# Editing a minibinder against a DUF2384 domain-containing protein

Target, a DUF2384 domain-containing protein: MKTQGFSETQSFFEVSARGRAPAGLRLADGVAEGLPLAMLDQVVSAVSPEDDQLRYAFVPRPTLHRRLRDGQRLSPEESARVARVGAVFTLATEVWGDEPEARAFLRRQHPLLNDRTPLDVTLATDMGARVVEKILGRLLHGTAA

Starting binder: DEELEAAKREYRALSRDMAEFRRKYLAVRREYRRARRHHHGHASRELRERYRPVLKQWYRFHVKKARIIKKIARLQ

Folding the sequences together gives this model.
């Protein structure tokens, strides 16, 4: 039931992306404790369903294999990458109105990102995610600046 | 210099085009968001198909603006 699993994950990120304080704190707490591996799969599948290698940008292949074998959760740093990519994708989906257009946005080079893609910038740092969210916010609110 | 002044003229022309288009974008966006509130996060296929090209054009304006700003900064 892959679509059902992401719907629950997307709801979690939608609340956080819209800035609701209790949900935002619960996401931050979940990141600190380590998110389940299923959440990585859900976010990767939503963001890039045709790319079975994207998960290794979040967690190195040997590490991910070990976590799967041993039933381990993501580290806090790995969880932070999942959370910010999930939140950015959720916001992009709200702005663009469908997932294919949100995916296209994530892969398109952008001048404000030094011609890097929103996905790469969001994966790399929390600050990068904030810049991407600002770009999306300008679209969402119709800001000319 | 001549290249810098041309870039500044391009920026001003873009700003006028964006201001003119902004009203159309905001009207369609407002209708889209209202429909989603009234229909459990859904908008009709017709409204989505009308919204998408308007959003794409608005996005292209922002990308073009970012490129011109970057060019002006480089030439200064």
């Amino acid at each position: 039931m892959k679509t059902q699993g992401f719907s629950e994950t997307q709801s979690f990120f939608e609340v956080s992306a819209r800035g609701r304080a209790p949900a935002g704190l619960r996401l931050a707490d979940g990141v600190a404790e380590g998110l389940p591996l299923a959440m990585l799969d859900q976010v990767v599948s939503a963001v890039s369903p045709e790319d079975d290698q994207l998960r290794y940008a979040f967690v190195p292949r040997p590490t991910l294999h070990r976590r799967l074998r041993d039933g381990q959760r993501l580290s806090p740093e790995e969880s932070a990458r999942v959370a910010r990519v999930g939140a950015v994708f959720t916001l992009a989906t709200e702005v663009w109105g469908d997932e294919p257009e949100a995916r296209a946005f994530l892969r398109r080079q952008h001048p404000l990102l030094n011609d890097r893609t929103p996905l790469d910038v969001t994966l790399a740092t929390d600050m990068g995610a904030r810049v991407v969210e600002k770009i999306l916010g300008r679209l969402l609110h119709g800001t000319a600046a | 210099d001549e290249e810098l002044e041309a870039a500044k003229r391009e920026y001003r022309a873009l700003s006028r085009d964006m201001a003119e288009f902004r009203r159309k974008y905001l009207a369609v966006r407002r209708e889209y968001r209202r429909a989603r509130r009234h229909h459990h996060g859904h908008a009709s296929r017709e409204l989505r198909e009308r919204y998408r090209p308007v959003l794409k054009q608005w996005y292209r304006f922002h990308v073009k603006k970012a490129r011109i700003i970057k060019k002006i900064a480089r030439l200064q």

All structures and outcomes here are computed, with no lab measurement behind them.

## E49A

Problem: Glu49, in binder helix 2, makes no steady target contact. Does alanine tend to improve or spoil predicted binding?

Solution: It seems to do neither, so the starting design stays. Ala49 also lacks a steady partner, which probably explains the indifference. Binder Arg33 gains a salt bridge to target Glu94 without evident benefit.

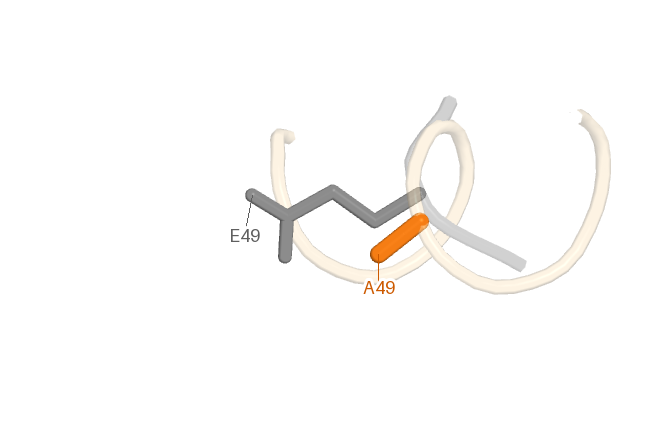
E49A, old side chain gray and new orange, with no target residue (otherwise blue) near enough to draw. Throughout, dashed lines are the polar contacts of just the one model drawn; the description keeps to bonds found in a majority of the models.

## Y59W

Problem: Tyr59, in binder helix 2, rests against target Trp96, Phe105, His110 and Leu139. In what direction, if any, does tryptophan move predicted binding?

Solution: It stays put, and the edit is dropped. Trp59 keeps those partners and adds target Arg108 and Ile135, while binder His62 loses target Ala144. This largely hydrophobic patch seems to accept either large aromatic side chain.

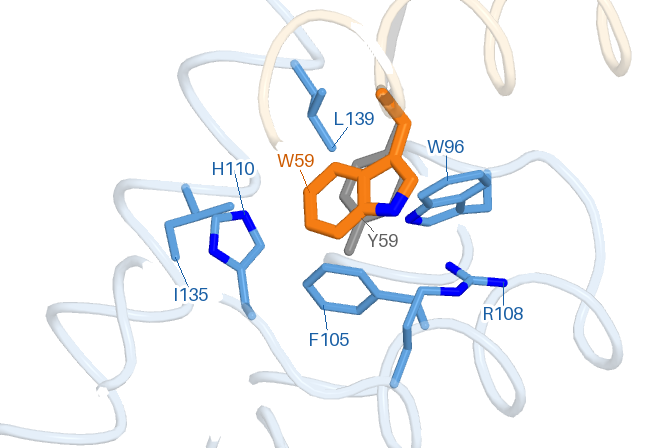
Y59W with target Trp96, Phe105, Arg108, His110, Ile135 and Leu139.

## M18W

Problem: Met18, in binder helix 1, only grazes target Ala144. Does tryptophan affect how the binder is predicted to bind?

Solution: It seems to: predicted binding weakens sharply, and Met18 stays. The variant cannot be placed reliably on the target. The rigid ring may crowd the target's tail, though the faint original contact explains little.

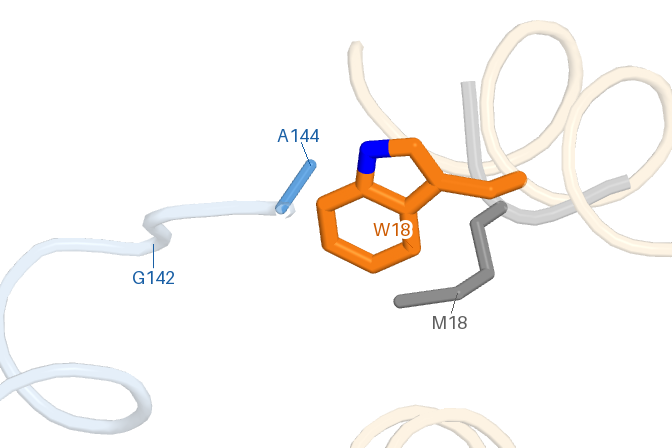
M18W laid onto the earlier pose, with target Gly142 and Ala144.

## R36H

Problem: Arg36, in binder helix 1, brushes target Glu94. What does histidine do to predicted affinity?

Solution: It leaves it about unchanged and is not kept. His36 has no steady partner, and binder His62 loses target Leu139. The arginine probably contributes little.

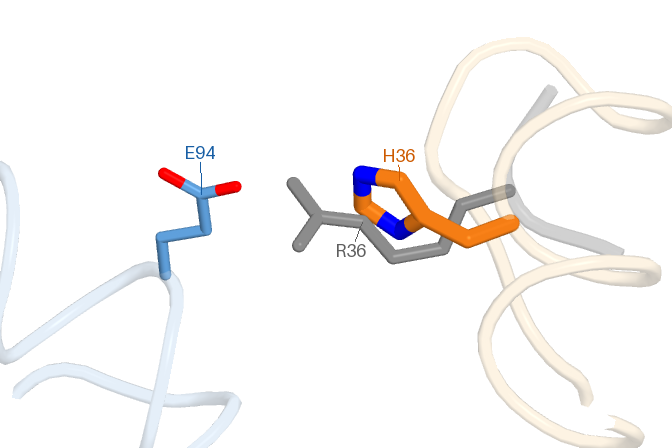
R36H with target Glu94.

## L55G

Problem: Leu55, in binder helix 2, lies against target Val95 and Trp96. Can glycine be regarded as beneficial for modelled engagement?

Solution: No, it is predicted to be inconsequential, and Leu55 stays. The binder adopts a different pose, where Gly55 just grazes target Leu139. The rearrangement may offset the lost packing, so the leucine could still matter in the original pose.

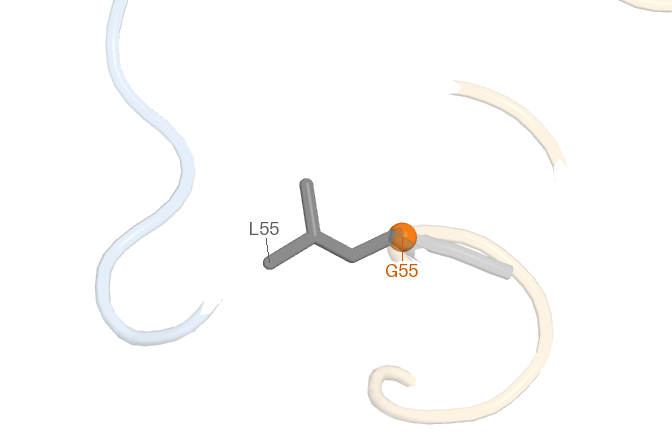
L55G, the old binder laid onto the new pose, with no target residue near enough to draw.

## Y59L

Problem: Binder Tyr59 meets target Trp96, Phe105, His110 and Leu139. Would leucine be worth keeping for predicted binding?

Solution: No, predicted binding declines steeply, and no dependable pose emerges. Hydrophobicity alone seems insufficient here, perhaps because leucine offers no flat face to the target's rings.

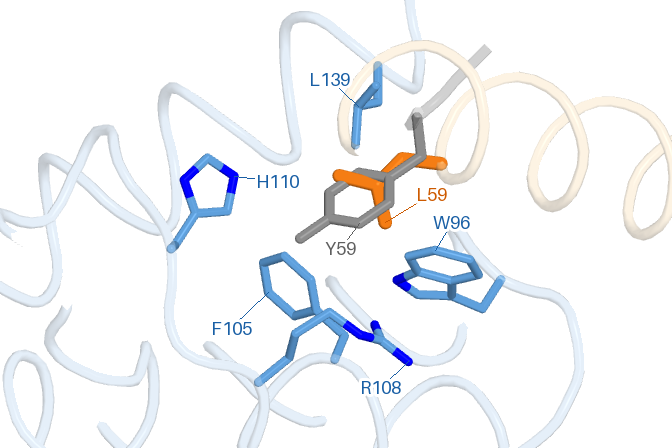
Y59L with target Trp96, Phe105, Arg108, His110 and Leu139.

## R52H

Problem: Arg52, in binder helix 2, forms a salt bridge with target Asp98 and touches Glu101. Does histidine tend to improve or spoil predicted binding?

Solution: Apparently neither, so Arg52 stays. The pose shifts, bringing His52 against target Pro111 and Leu112. Binder Tyr25, Arg29 and His62 lose their packing against target Gly142, Leu140 and Ala144, respectively. Gains and losses may roughly cancel.

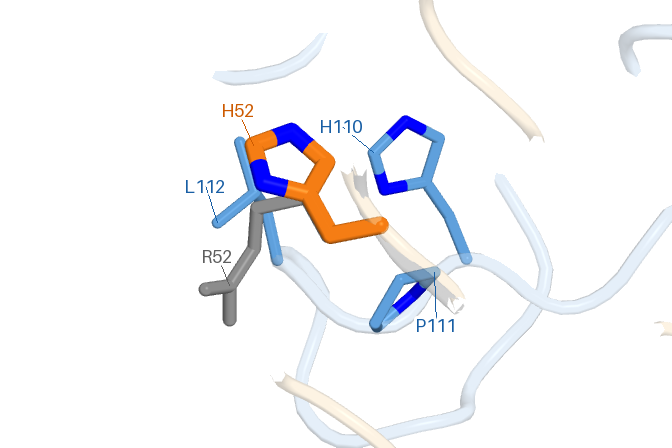
R52H, the old binder laid onto the new pose, with target His110, Pro111 and Leu112.

## Y59A

Problem: Binder Tyr59 reaches target Trp96, Phe105, His110 and Leu139. Which way, if any, does alanine move predicted binding?

Solution: Downward, so Tyr59 stays. The variant's pose is uncertain, and a methyl group probably leaves the patch uncovered. Alanine costs less than leucine, however, so lost volume cannot be the whole explanation.

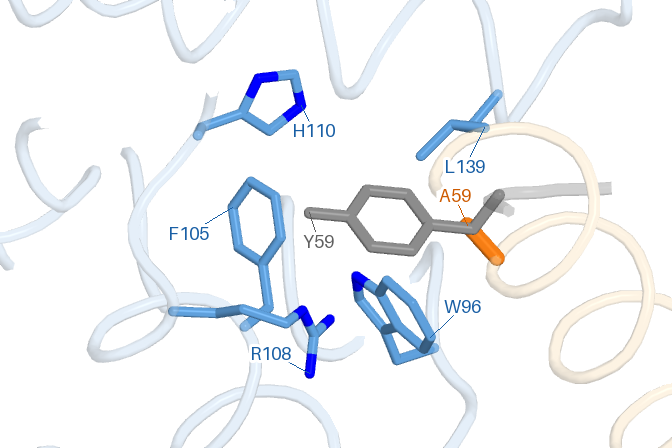
Y59A with target Trp96, Phe105, Arg108, His110 and Leu139.

## L55K

Problem: Binder Leu55 contacts target Val95 and Trp96. Does lysine affect modelled binding?

Solution: It seems to: modelled binding weakens, and the edit is dropped. No reliable pose is found. A charged side chain is probably costly beside these nonpolar residues, a penalty glycine does not pay.

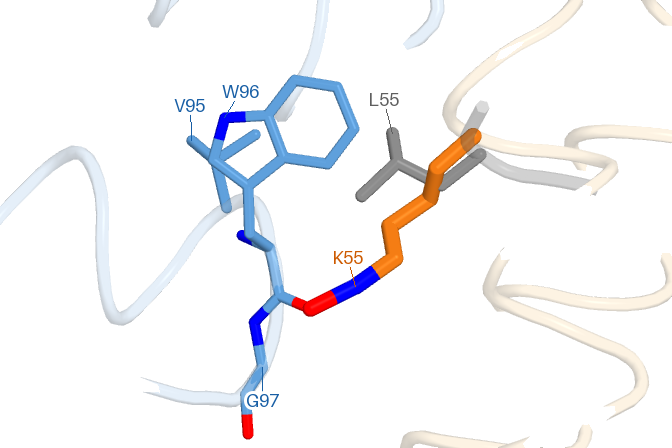
L55K with target Val95, Trp96 and Gly97.

## A66M

Problem: Ala66, in binder helix 2, sits against target loop residues Pro111 and Leu112. What does methionine do to predicted affinity?

Solution: It lowers it, so Ala66 stays. The variant has no trustworthy placement. Alanine likely lets the helix approach the loop closely, whereas a longer side chain may push them apart.

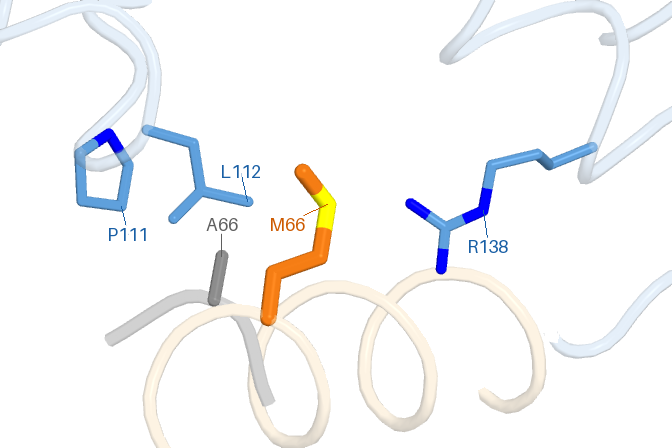
A66M with target Pro111, Leu112 and Arg138.

## Y59V

Problem: Binder Tyr59 nestles among target Trp96, Phe105, His110 and Leu139. Can valine be considered beneficial for predicted engagement?

Solution: No, it is predicted to be strongly detrimental and is dropped. The pose is again unresolved. Valine is short, has no ring and is poorly suited to helices, any of which may contribute.

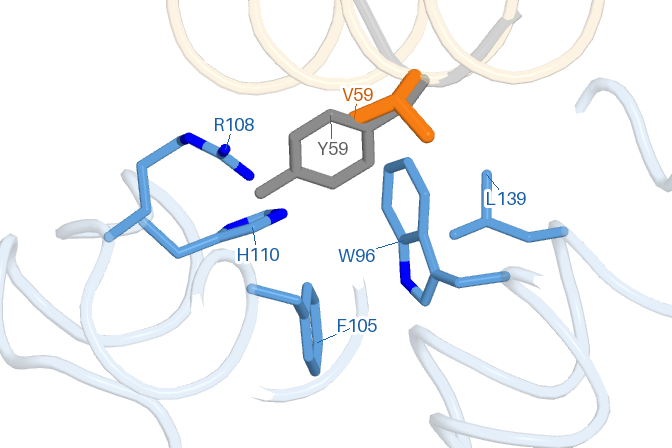
Y59V laid onto the earlier pose, with target Trp96, Phe105, Arg108, His110 and Leu139.

## R33H

Problem: Arg33, in binder helix 1, scarcely reaches target Leu140. If histidine were adopted, would it be worth keeping?

Solution: Not especially; predicted binding barely changes, and Arg33 stays. His33 leans on target Leu140, and binder Arg29 gains packing and a backbone hydrogen bond with target His141. Binder His62 loses target Leu139 and Ala144, possibly offsetting those gains.

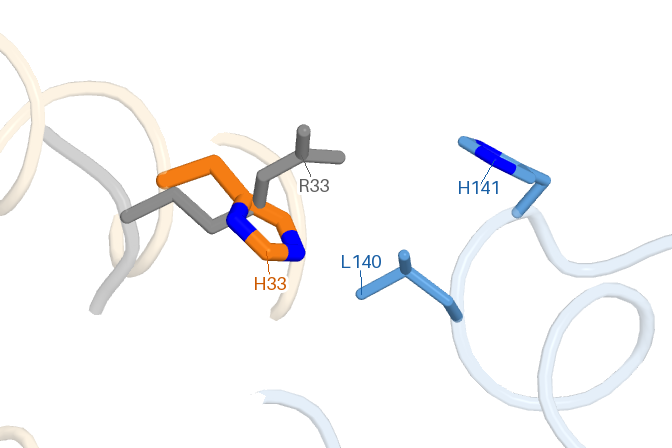
R33H with target Leu140 and His141.

## K56H

Problem: Lys56, in binder helix 2, forms a salt bridge with target Glu101. Does histidine tend to improve or spoil predicted binding?

Solution: It tends to improve it, and this variant becomes the best design so far. His56 hydrogen-bonds to Glu101 and packs against target Trp96. Binder Lys70 gains a hydrogen bond to the backbone of target Pro111, while binder His62 loses target Leu139. A polar ring probably suits this spot by serving both an acidic and an aromatic neighbor.

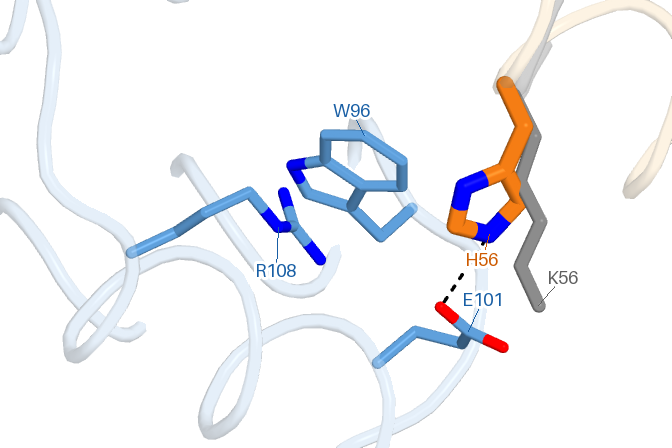
K56H with target Trp96, Glu101 and Arg108.

## Y59D

Problem: With K56H in place, binder Tyr59 touches target Trp96, Phe105, Arg108, His110 and Leu139. In what direction, if any, does aspartate move predicted binding?

Solution: Far downward, so Tyr59 stays. Asp59 retains only Leu139, although binder His62 gains target Arg138. Lost ring packing and a charge in mostly nonpolar surroundings are the likely costs.

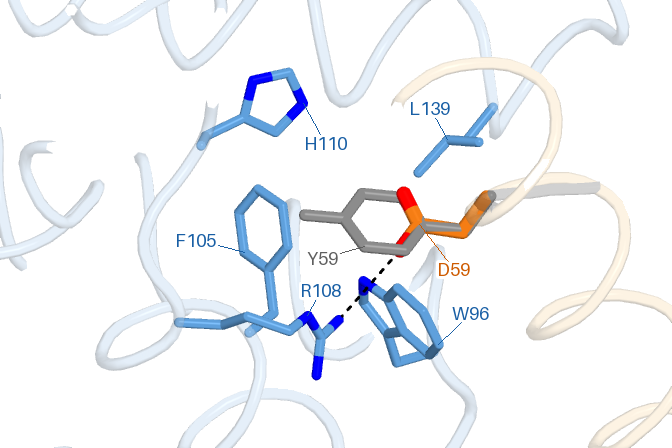
Y59D with target Trp96, Phe105, Arg108, His110 and Leu139.

## Y25R

Problem: Tyr25, in binder helix 1, hydrogen-bonds to the backbone of target Leu139 and lies against Gly142. Does arginine affect predicted binding?

Solution: It seems to: predicted binding weakens greatly, and Tyr25 stays. Arg25 hydrogen-bonds to the backbones of target Leu139 and Leu140 but leaves Gly142. Binder Trp58 loses target Ala144, and binder His62 loses its backbone hydrogen bond with target Thr143. The flat ring may seat the target's tail in a way that hydrogen bonds alone cannot.

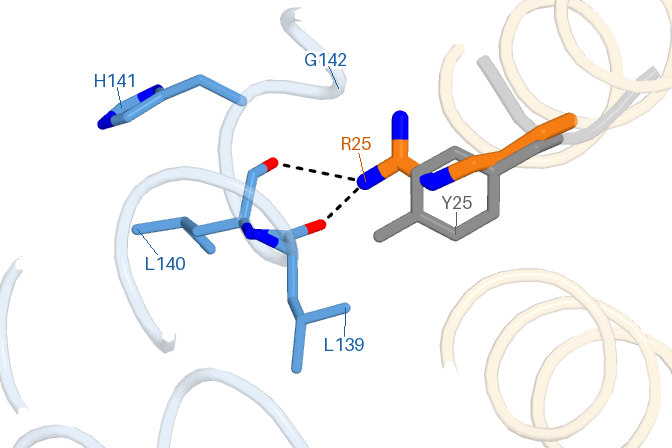
Y25R with target Leu139, Leu140, His141 and Gly142.

## Y59H

Problem: Binder Tyr59 spans target Trp96, Phe105, Arg108, His110 and Leu139. What does histidine do to predicted affinity?

Solution: It lowers it and is dropped. His59 keeps Trp96 and Leu139 and hydrogen-bonds to His110, but loses Phe105 and Arg108. Binder Ala66 and Lys70 stop packing against target Pro111, while binder Arg36 gains a backbone hydrogen bond with target Glu94. The smaller, more polar ring probably covers too little of the patch.

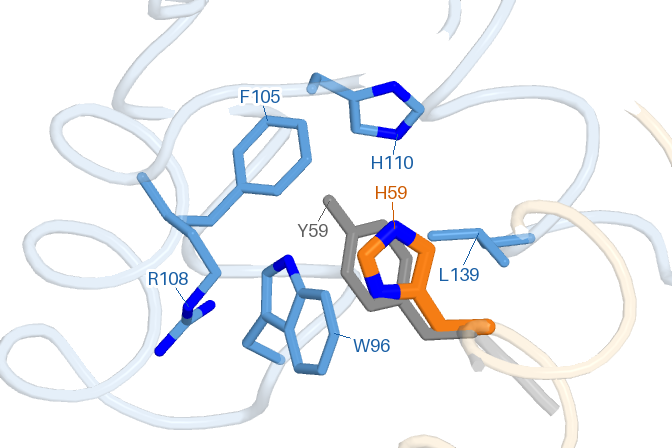
Y59H with target Trp96, Phe105, Arg108, His110 and Leu139.

## L55I

Problem: Binder Leu55 rests on target Val95 and Trp96. Can isoleucine be regarded as beneficial for modelled engagement?

Solution: Yes, it is predicted to be highly beneficial and is kept alongside K56H. Ile55 packs only against Trp96. In helix 1, binder Arg22 and Tyr25 gain packing with target Gly142 and Leu139, respectively, and binder Arg29 gains a hydrogen bond to the backbone of target Glu94. The altered branching may let that helix settle closer; the residue's own contacts do not explain the gain.

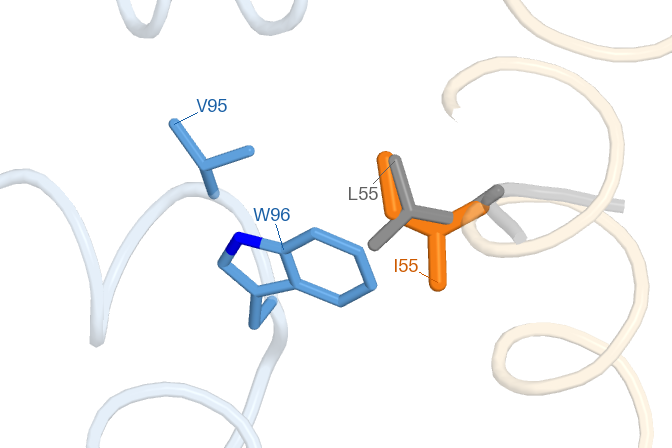
L55I with target Val95 and Trp96.

## The design with L55I and K56H

The overall best design carries these two edits and is predicted to bind far better than the start, with a confidently modelled interface.

Final sequence: DEELEAAKREYRALSRDMAEFRRKYLAVRREYRRARRHHHGHASRELRERYRPVIHQWYRFHVKKARIIKKIARLQ

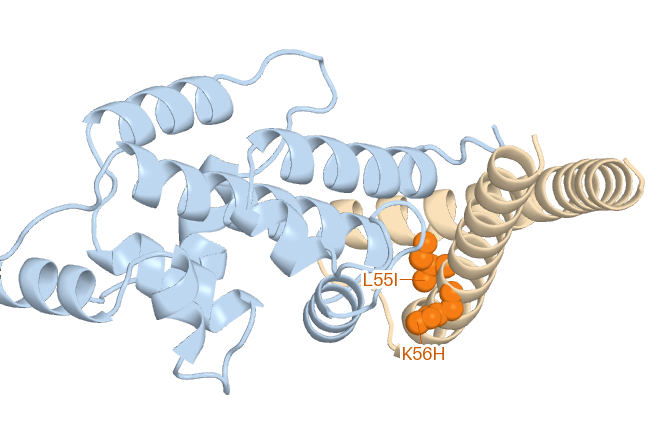
The final complex, target pale blue and binder pale orange, with the L55I and K56H side chains as orange spheres.

## What this target wants from a binder

The predictions favor a large aromatic residue, tyrosine or tryptophan, at binder position 59, covering target Trp96, Phe105, His110 and Leu139. Beside target Trp96 they favor isoleucine at binder position 55 and histidine at 56, which also hydrogen-bonds to target Glu101. On the evidence of one alternative each, they favor keeping binder Tyr25 against target Gly142, small Ala66 against target Pro111 and Leu112, and Met18 near the target's tail.

Binder Arg22, Arg29, Tyr32, Tyr51, Trp58, Lys65 and Lys70 hydrogen-bond to the target's backbone in the final model, but their importance is untested. Binder positions 33, 36, 49 and 52 tolerate the edits tried, although R52H shifts the pose.

The predictions disfavor aliphatic or acidic residues and histidine at binder position 59, lysine at 55, arginine at 25, and added bulk at 18 or 66.